The target is the expansin-like EG45 domain of Expansin-A10 from rice, Oryza sativa subsp. japonica.

Target sequence: GGACGFGDLGKHGYGMATVGLSTALFERGAACGGCYEVKCVDDLKYCLPGTSIVVTATNFCAPNFGLPADAGGVCNPPNHHFLLPIQSFEKIALWKAGVMPIQYRRVNCLRDGG

The binder is a nanobody with this starting sequence: QVQLQESGGGLVQPGGSLRLSCAASGFDFEDYWMSWVRQAPGEGREWVSTIQVLFGKTYYADSVKGRFTIARDNVKNTLYLLMDSLKSDDTAVYYCARINLAINGFDYWGQGTQVTVSS

Here is the predicted structure of the unmutated complex.
Amino acid sequence: GGACGFGDLGKHGYGMATVGLSTALFERGAACGGCYEVKCVDDLKYCLPGTSIVVTATNFCAPNFGLPADAGGVCNPPNHHFLLPIQSFEKIALWKAGVMPIQYRRVNCLRDGG
Amino acid sequence: QVQLQESGGGLVQPGGSLRLSCAASGFDFEDYWMSWVRQAPGEGREWVSTIQVLFGKTYYADSVKGRFTIARDNVKNTLYLLMDSLKSDDTAVYYCARINLAINGFDYWGQGTQVTVSS
């Protein structure tokens, strides 16, 4: 699995939090294996204060031009979108938000066994 | 068993109004965004409107702004499209569709309801 060709993600490390990246972030695969710290910002109702997660880019979130970028086409250019599994999403925001504003930065990947 | 069932289509004169309904079942309605998409004869599908079901934020194609209103009833799990000032260009089959943000796309569609605007 995954657009980055990592195969079974369990074989590469347990506890790895994976993420899909939109076109603007994926860089035709150059982002693969990179780790990002992500936090929810600006949404006082749904953001969990003081939280962040570190995720590994393993998948591509392809655009869907049947939808406008601002009206459901969340991975369409020019959006910088992280497609988070619900397990990761709920660590930094209430899951019913569905979509949240984020800040992110490239970070060193966490070691397995932490 | 996700089901989406549209109703309320019909024949209407230019300038007239219709209300379309889409009954949703088999899923937690508030967890999704919902859209209306239409298809005129011999044409591709055209996005019309989207609503974030939980929050109620709405979006419209330029061709329908000011004439169409998307709405929902979270008690009845029903999506609506209120269509005013109808024009012949609005003639199409109207589908409700569920947006799955996890796949960046539509994952379920209704069967469609025909709207015909004819003088």

The site lies mostly on target loops, including Y46, much of the stretch from A62 to C75, and G98 and V99, with helices supplying I86, F89 and W95 to A97. Numbering runs sequentially along each chain, without an antibody scheme, and residues are the binder's unless marked as the target's.

All structures and binding effects here are computed, and none has been tested experimentally. Each round makes swaps in the template, the best design so far. At first that is the starting nanobody, which has no reliable modeled position on the target.

Does L54→I/F55→Y, in CDR2, improve, impair or maintain binding?

Prediction: It likely maintains binding, and the template stays. Both swaps are conservative, and the nanobody's placement remains uncertain.

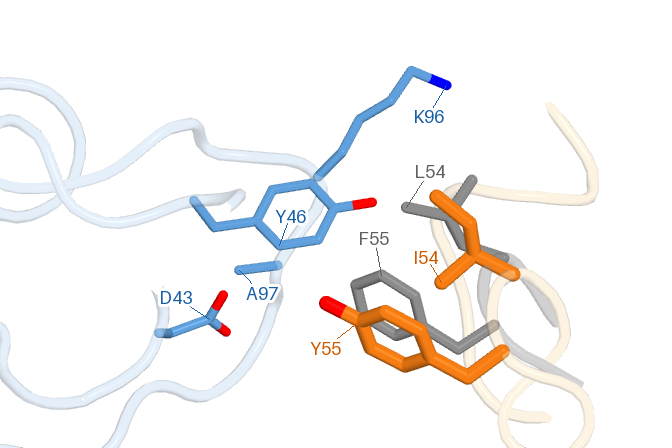
L54→I/F55→Y near target D43, Y46, K96 and A97, with old side chains in gray, new ones in orange and target residues in blue. Only one of the repeated predictions is pictured each time, with dashes for its possible hydrogen bonds; some don't hold up in repeat predictions, and the text doesn't count them.

Would you say W33→S, in CDR1, leaves the target bound more firmly than the template does?

Prediction: No, less firmly. Serine gives up a broad aromatic surface, though no dependable contacts link that to the loss.

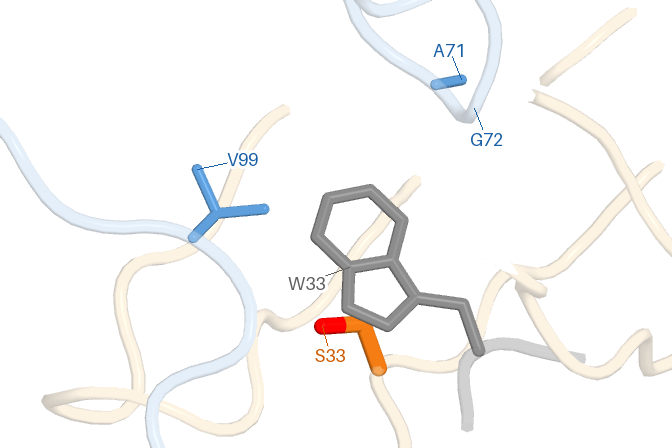
W33→S with target A71, G72 and V99.

G105→D, in CDR3: good idea or bad idea for binding?

Prediction: Probably a bad idea. Aspartate adds charge and restricts a flexible backbone, but the complex is too uncertain to show whether either matters.

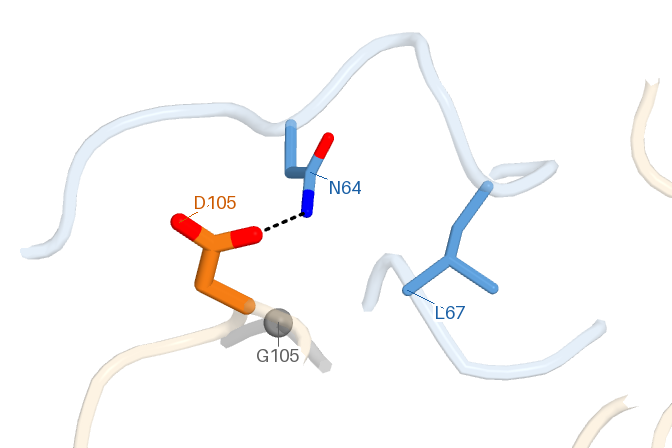
G105→D with target N64 and L67.

How does T50→I/F55→L/F106→I, spanning CDR2 and CDR3, bind compared with the template?

Prediction: Probably more weakly. A hydroxyl and two aromatic rings disappear together, and there is still no settled interface to interpret.

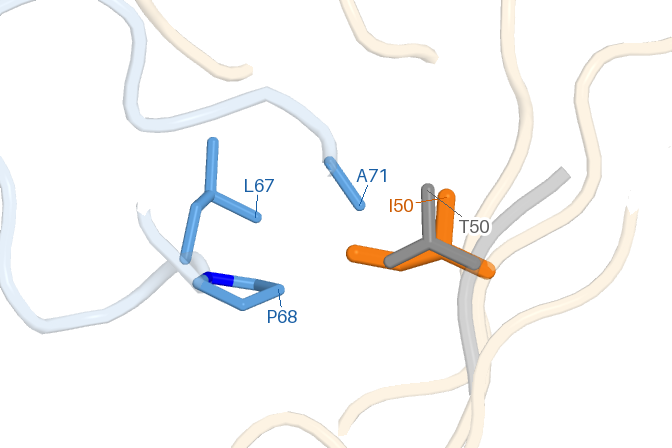
T50→I with target L67, P68 and A71.

Will S35→L, in CDR1, improve, impair or maintain binding?

Prediction: It probably impairs binding. Leucine needs more room than serine, although the model offers no firm explanation.

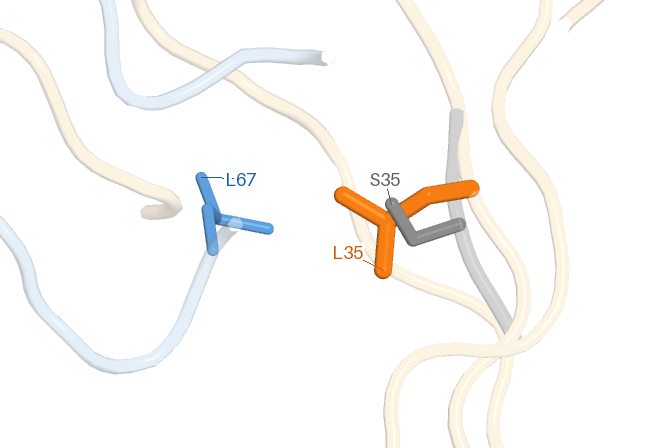
S35→L with target L67.

Do you expect I99→V/N104→F, both in CDR3, to hold the target more firmly?

Prediction: No, probably less firmly. Shortening one side chain and making another aromatic still leaves the nanobody without a clear position.

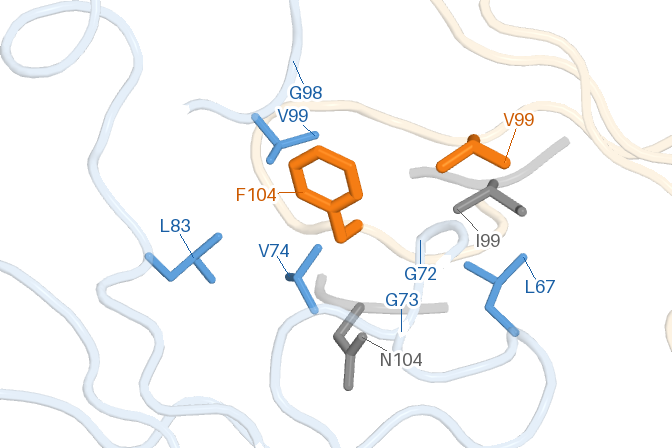
I99→V/N104→F with target residues including L67, V74 and L83.

Is I99→L/L101→V, also in CDR3, a good or a bad idea?

Prediction: A bad idea; expected binding drops. These swaps reshape two hydrophobic side chains, but no trustworthy contacts reveal the cause. The starting design remains the template.

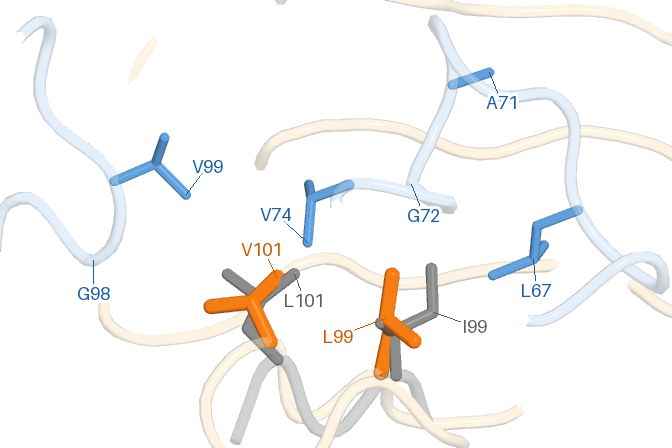
I99→L/L101→V with target residues including L67, V74 and V99.

How does A102→F, in CDR3, bind compared with the template?

Prediction: Far more tightly, and it becomes the template. The nanobody now takes a defined position, with F102 against target I86, F89, W95 and G98. This single swap earns the credit, presumably because the ring covers a hydrophobic patch that alanine's methyl group cannot.

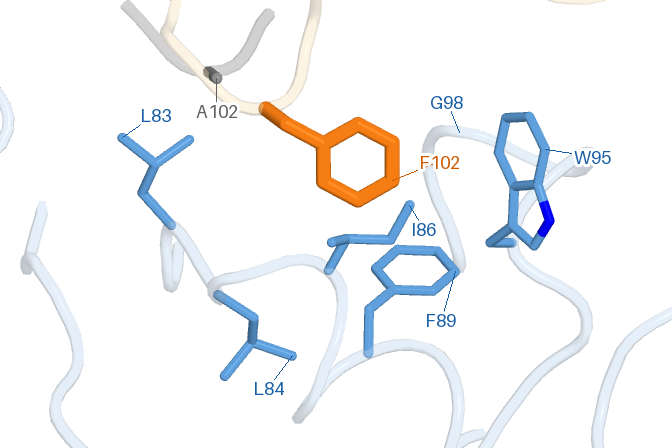
A102→F with target L83, L84, I86, F89, W95 and G98.

Does Q52→R/L54→I/L101→V improve, impair or maintain binding? In CDR2, Q52 has no steady partner and L54 grazes target Y46 and K96, while L101 rests on target G98 and V99.

Prediction: It likely improves binding, and all three swaps carry forward. R52 hydrogen-bonds to the backbone of target A97, I54 sits more fully against target Y46 and K96, and both V101 and N104 gain contact with target V74. Arginine's reach and a closer fit of the beta-branched side chains may each contribute.

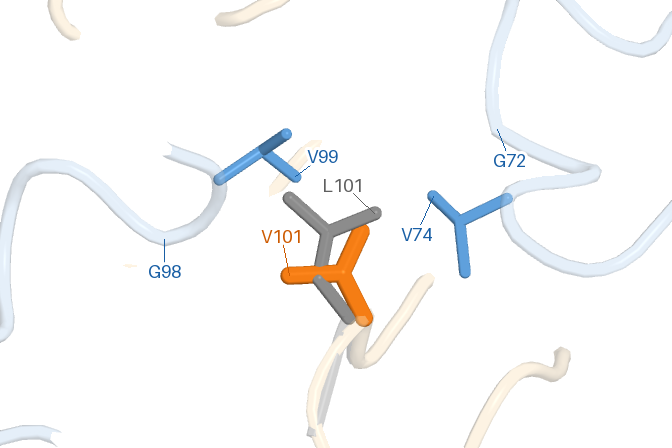
L101→V with target G72, V74, G98 and V99.

Would F55→Y/F106→Y leave the target more firmly bound? F55 lies against target Y46, and F106 against target L67.

Prediction: No, about as firmly, so the template stays. Both tyrosines keep the packing and add hydrogen bonds, Y55 to target D43 and Y106 to the backbone of target G66. Losses elsewhere, including T50's bond to the backbone of target A71, may cancel the benefit.

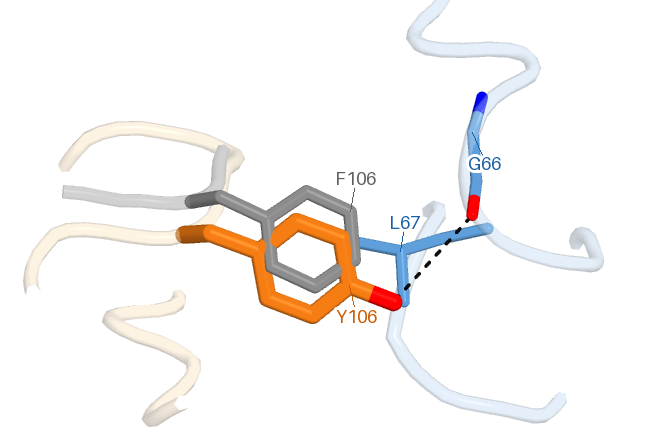
F106→Y with target G66 and L67.

G56→D/F106→Y: good idea or bad idea? G56, in CDR2, makes no lasting target contact, and F106 leans on target L67.

Prediction: Neither, really. Modeled binding holds steady, and neither swap is kept. D56 finds no partner, and Y106 touches target L67 without a hydrogen bond, so the new polar groups seem to go unused.

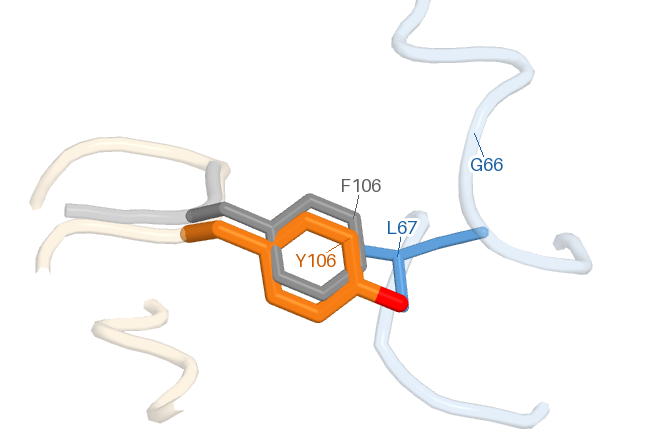
F106→Y beside target G66 and L67.

How does I54→L/V101→L compare with the template? I54 contacts target Y46 and K96, and V101 contacts target V74, G98 and V99.

Prediction: It binds slightly more weakly. L54 only brushes target Y46, L101 retains just target G98, and R52 loses its backbone bond. Undoing these swaps while keeping R52 suggests that the isoleucine and valine, as a pair, help modestly.

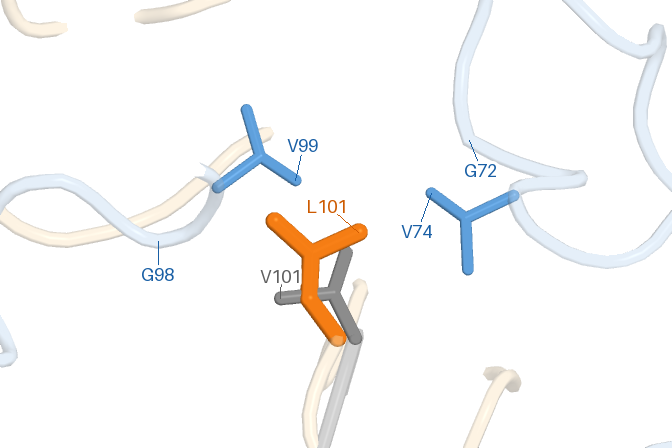
V101→L with target G72, V74, G98 and V99.

Will Y59→R/F106→E improve, impair or maintain binding? Y59, in CDR2, rests on target D70 and A71, and F106 on target L67.

Prediction: It likely impairs binding. R59 forms a salt bridge with target D70, but E106 leaves target L67, the nanobody shifts, and T50 and R52 lose their bonds to the target backbone. A carboxylate is a poor partner for leucine, which may explain the loss, though the arginine could share the blame.

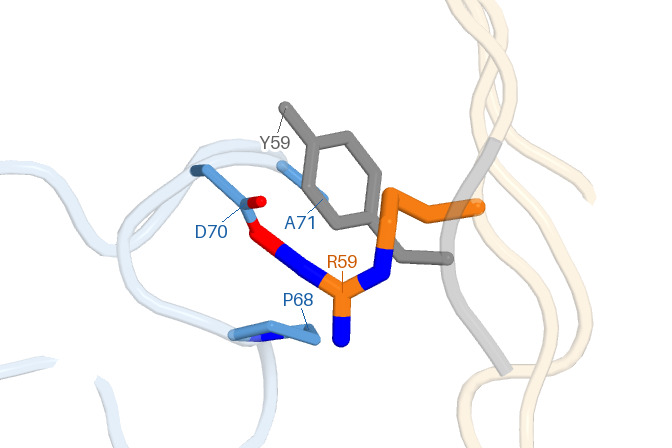
Y59→R with target P68, D70 and A71.

Do you think I103→A/F106→Y holds the target more firmly? I103, in CDR3, has no consistent target contact, while F106 meets target L67.

Prediction: Yes, more firmly, and this becomes the template. Y106 keeps target L67 and hydrogen-bonds to the backbone of target G66, while A103 has no steady partner. Earlier pairings with F106→Y brought no gain, so trimming position 103 may matter, perhaps by letting the loop settle. The contacts alone cannot decide.

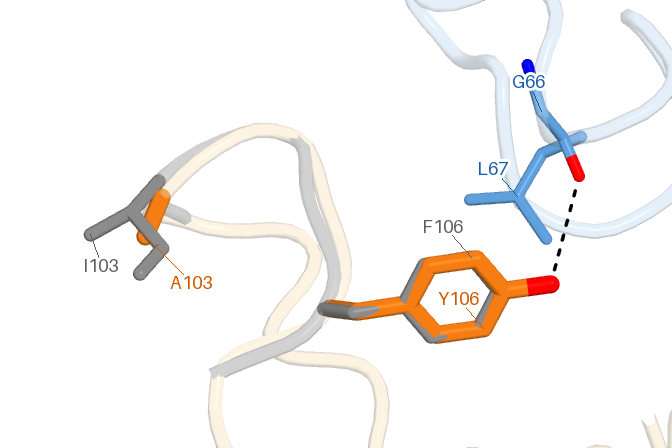
I103→A/F106→Y with target G66 and L67.

Is F102→G/Y106→F a good or a bad idea? F102 covers target I86, F89 and G98, and Y106 engages target G66 and L67.

Prediction: A bad idea; computed binding falls sharply. G102 merely skims target L83, and F106 keeps its packing but lacks the hydrogen bond. Uncovering the hydrophobic patch is probably the larger cost, given how much F102 added alone.

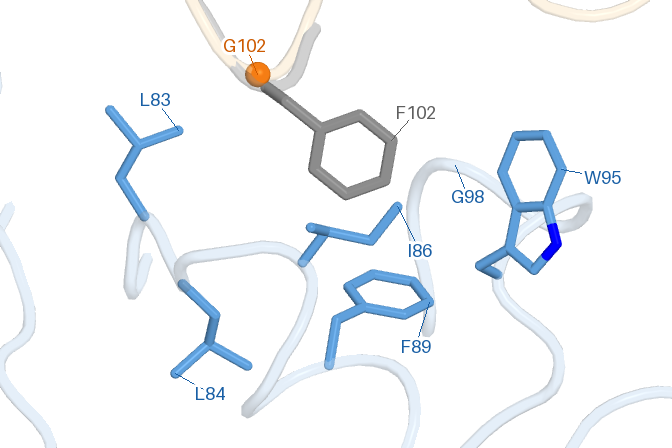
F102→G with target L83, L84, I86, F89, W95 and G98.

How does T50→V/F55→W/Y106→M bind relative to the template? T50 and Y106 hydrogen-bond to the target backbone at A71 and G66, respectively, and F55 touches target Y46.

Prediction: More weakly. V50 and M106 still contact target A71 and L67, but neither side chain can donate a hydrogen bond. W55 gains one to target Y46, apparently too little to compensate.

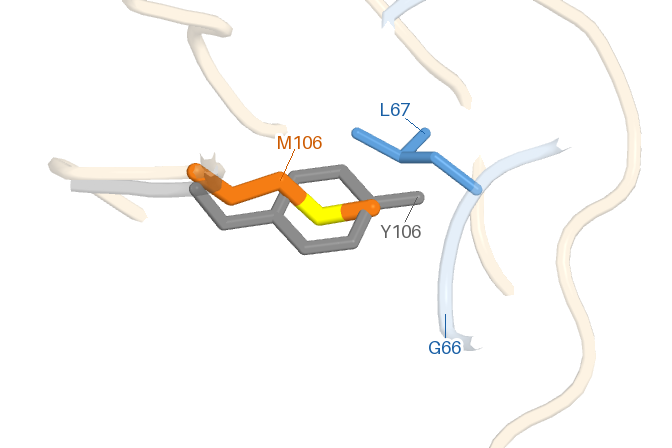
Y106→M with target G66 and L67.

Does I54→L/F102→L improve, impair or maintain binding? In this template I54 meets target K96, and F102 meets target I86, F89 and G98.

Prediction: It likely impairs binding severely. L102 reaches target I86 and F89 but misses target G98, L54 makes only glancing contact, and R52 loses its bond. Since I54→L earlier featured in only a slight loss, leucine seems a poor substitute for the flat ring at 102.

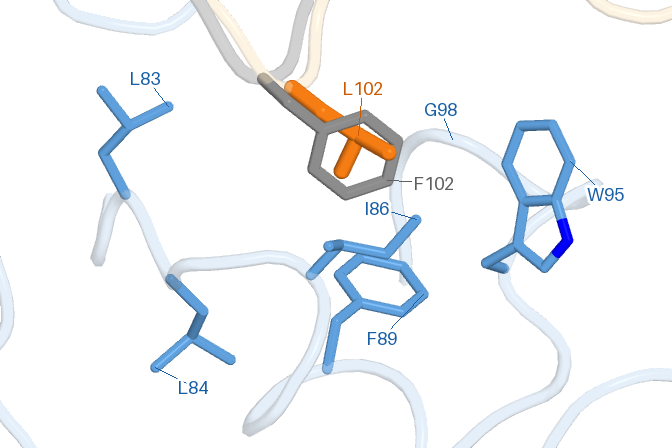
F102→L with target L83, L84, I86, F89, W95 and G98.

Would Y59→F give a firmer hold? Y59 lies against target D70 and A71.

Prediction: No, about the same hold, and the template stays. F59 keeps both contacts, suggesting that the hydroxyl is dispensable here.

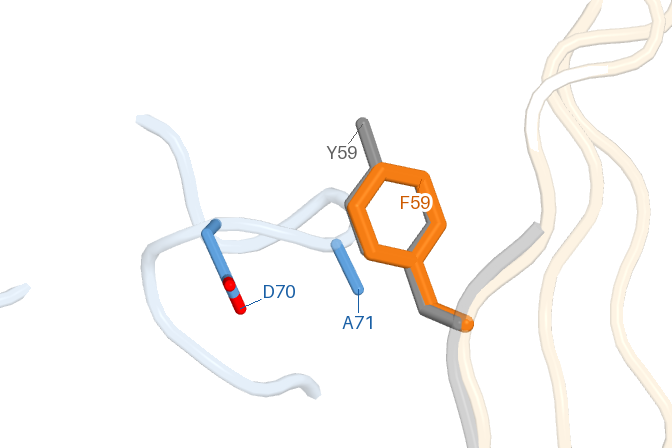
Y59→F with target D70 and A71.

D31→F/M34→I/F102→Y: good idea or bad idea? In CDR1, D31 touches target W95 and forms a salt bridge with target K96, while M34 has no steady target contact. F102 sits on target I86, F89 and G98.

Prediction: A bad idea; expected binding drops steeply. Y102 preserves the packing and hydrogen-bonds to the backbone of target W95, F31 touches target K96 without the salt bridge, and I34 stays off the target. The lost charge pair, the cost of burying a hydroxyl or a change within the nanobody could each be responsible.

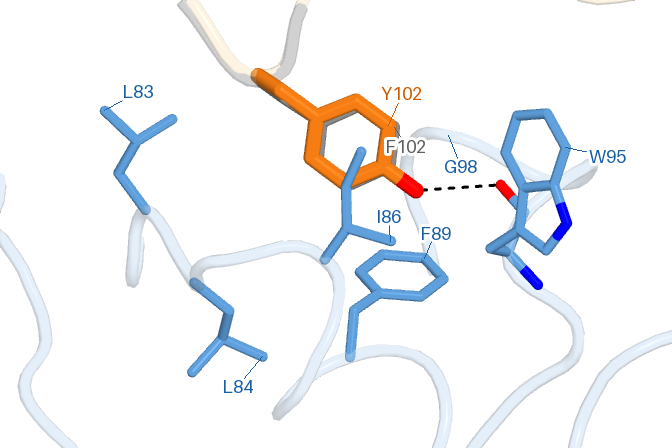
F102→Y with target L83, L84, I86, F89, W95 and G98.

The best design overall carries Q52→R/L54→I/L101→V/A102→F/I103→A/F106→Y. It is predicted to bind far better than the starting nanobody, with moderate confidence in the modeled interface.

Final sequence: QVQLQESGGGLVQPGGSLRLSCAASGFDFEDYWMSWVRQAPGEGREWVSTIRVIFGKTYYADSVKGRFTIARDNVKNTLYLLMDSLKSDDTAVYYCARINVFANGYDYWGQGTQVTVSS

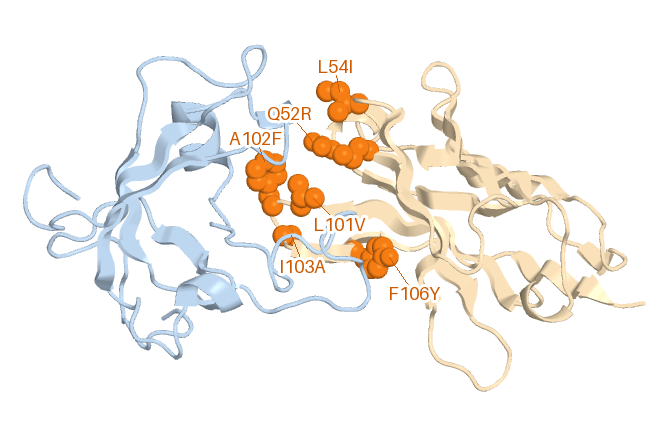
The final complex, with the target in pale blue, the binder in pale orange and side chains that differ from the start as orange spheres.

Above all, the predictions favor phenylalanine at binder position 102, against target I86, F89 and G98. With less certainty, since these swaps came in groups, they favor beta-branched hydrophobic residues at 54 and 101, arginine at 52 reaching the backbone of target A97, and a small residue at 103 paired with tyrosine at 106 beside target G66 and L67.

Unchanged residues complete the modeled interface. D31 pairs with target K96, T50 bonds to the backbone of target A71, and N104 bonds to target A62 and N64. W33, W47, F55, Y59 and I99 provide aromatic and hydrophobic packing, with phenylalanine serving about equally well at 59.

The predictions argue against replacing F102 or shrinking W33 to serine, and against combinations that put a charge at 106 or remove the polar contacts of D31 and T50. An added hydrogen bond or salt bridge does not ensure better predicted binding, especially when existing contacts are lost along the way.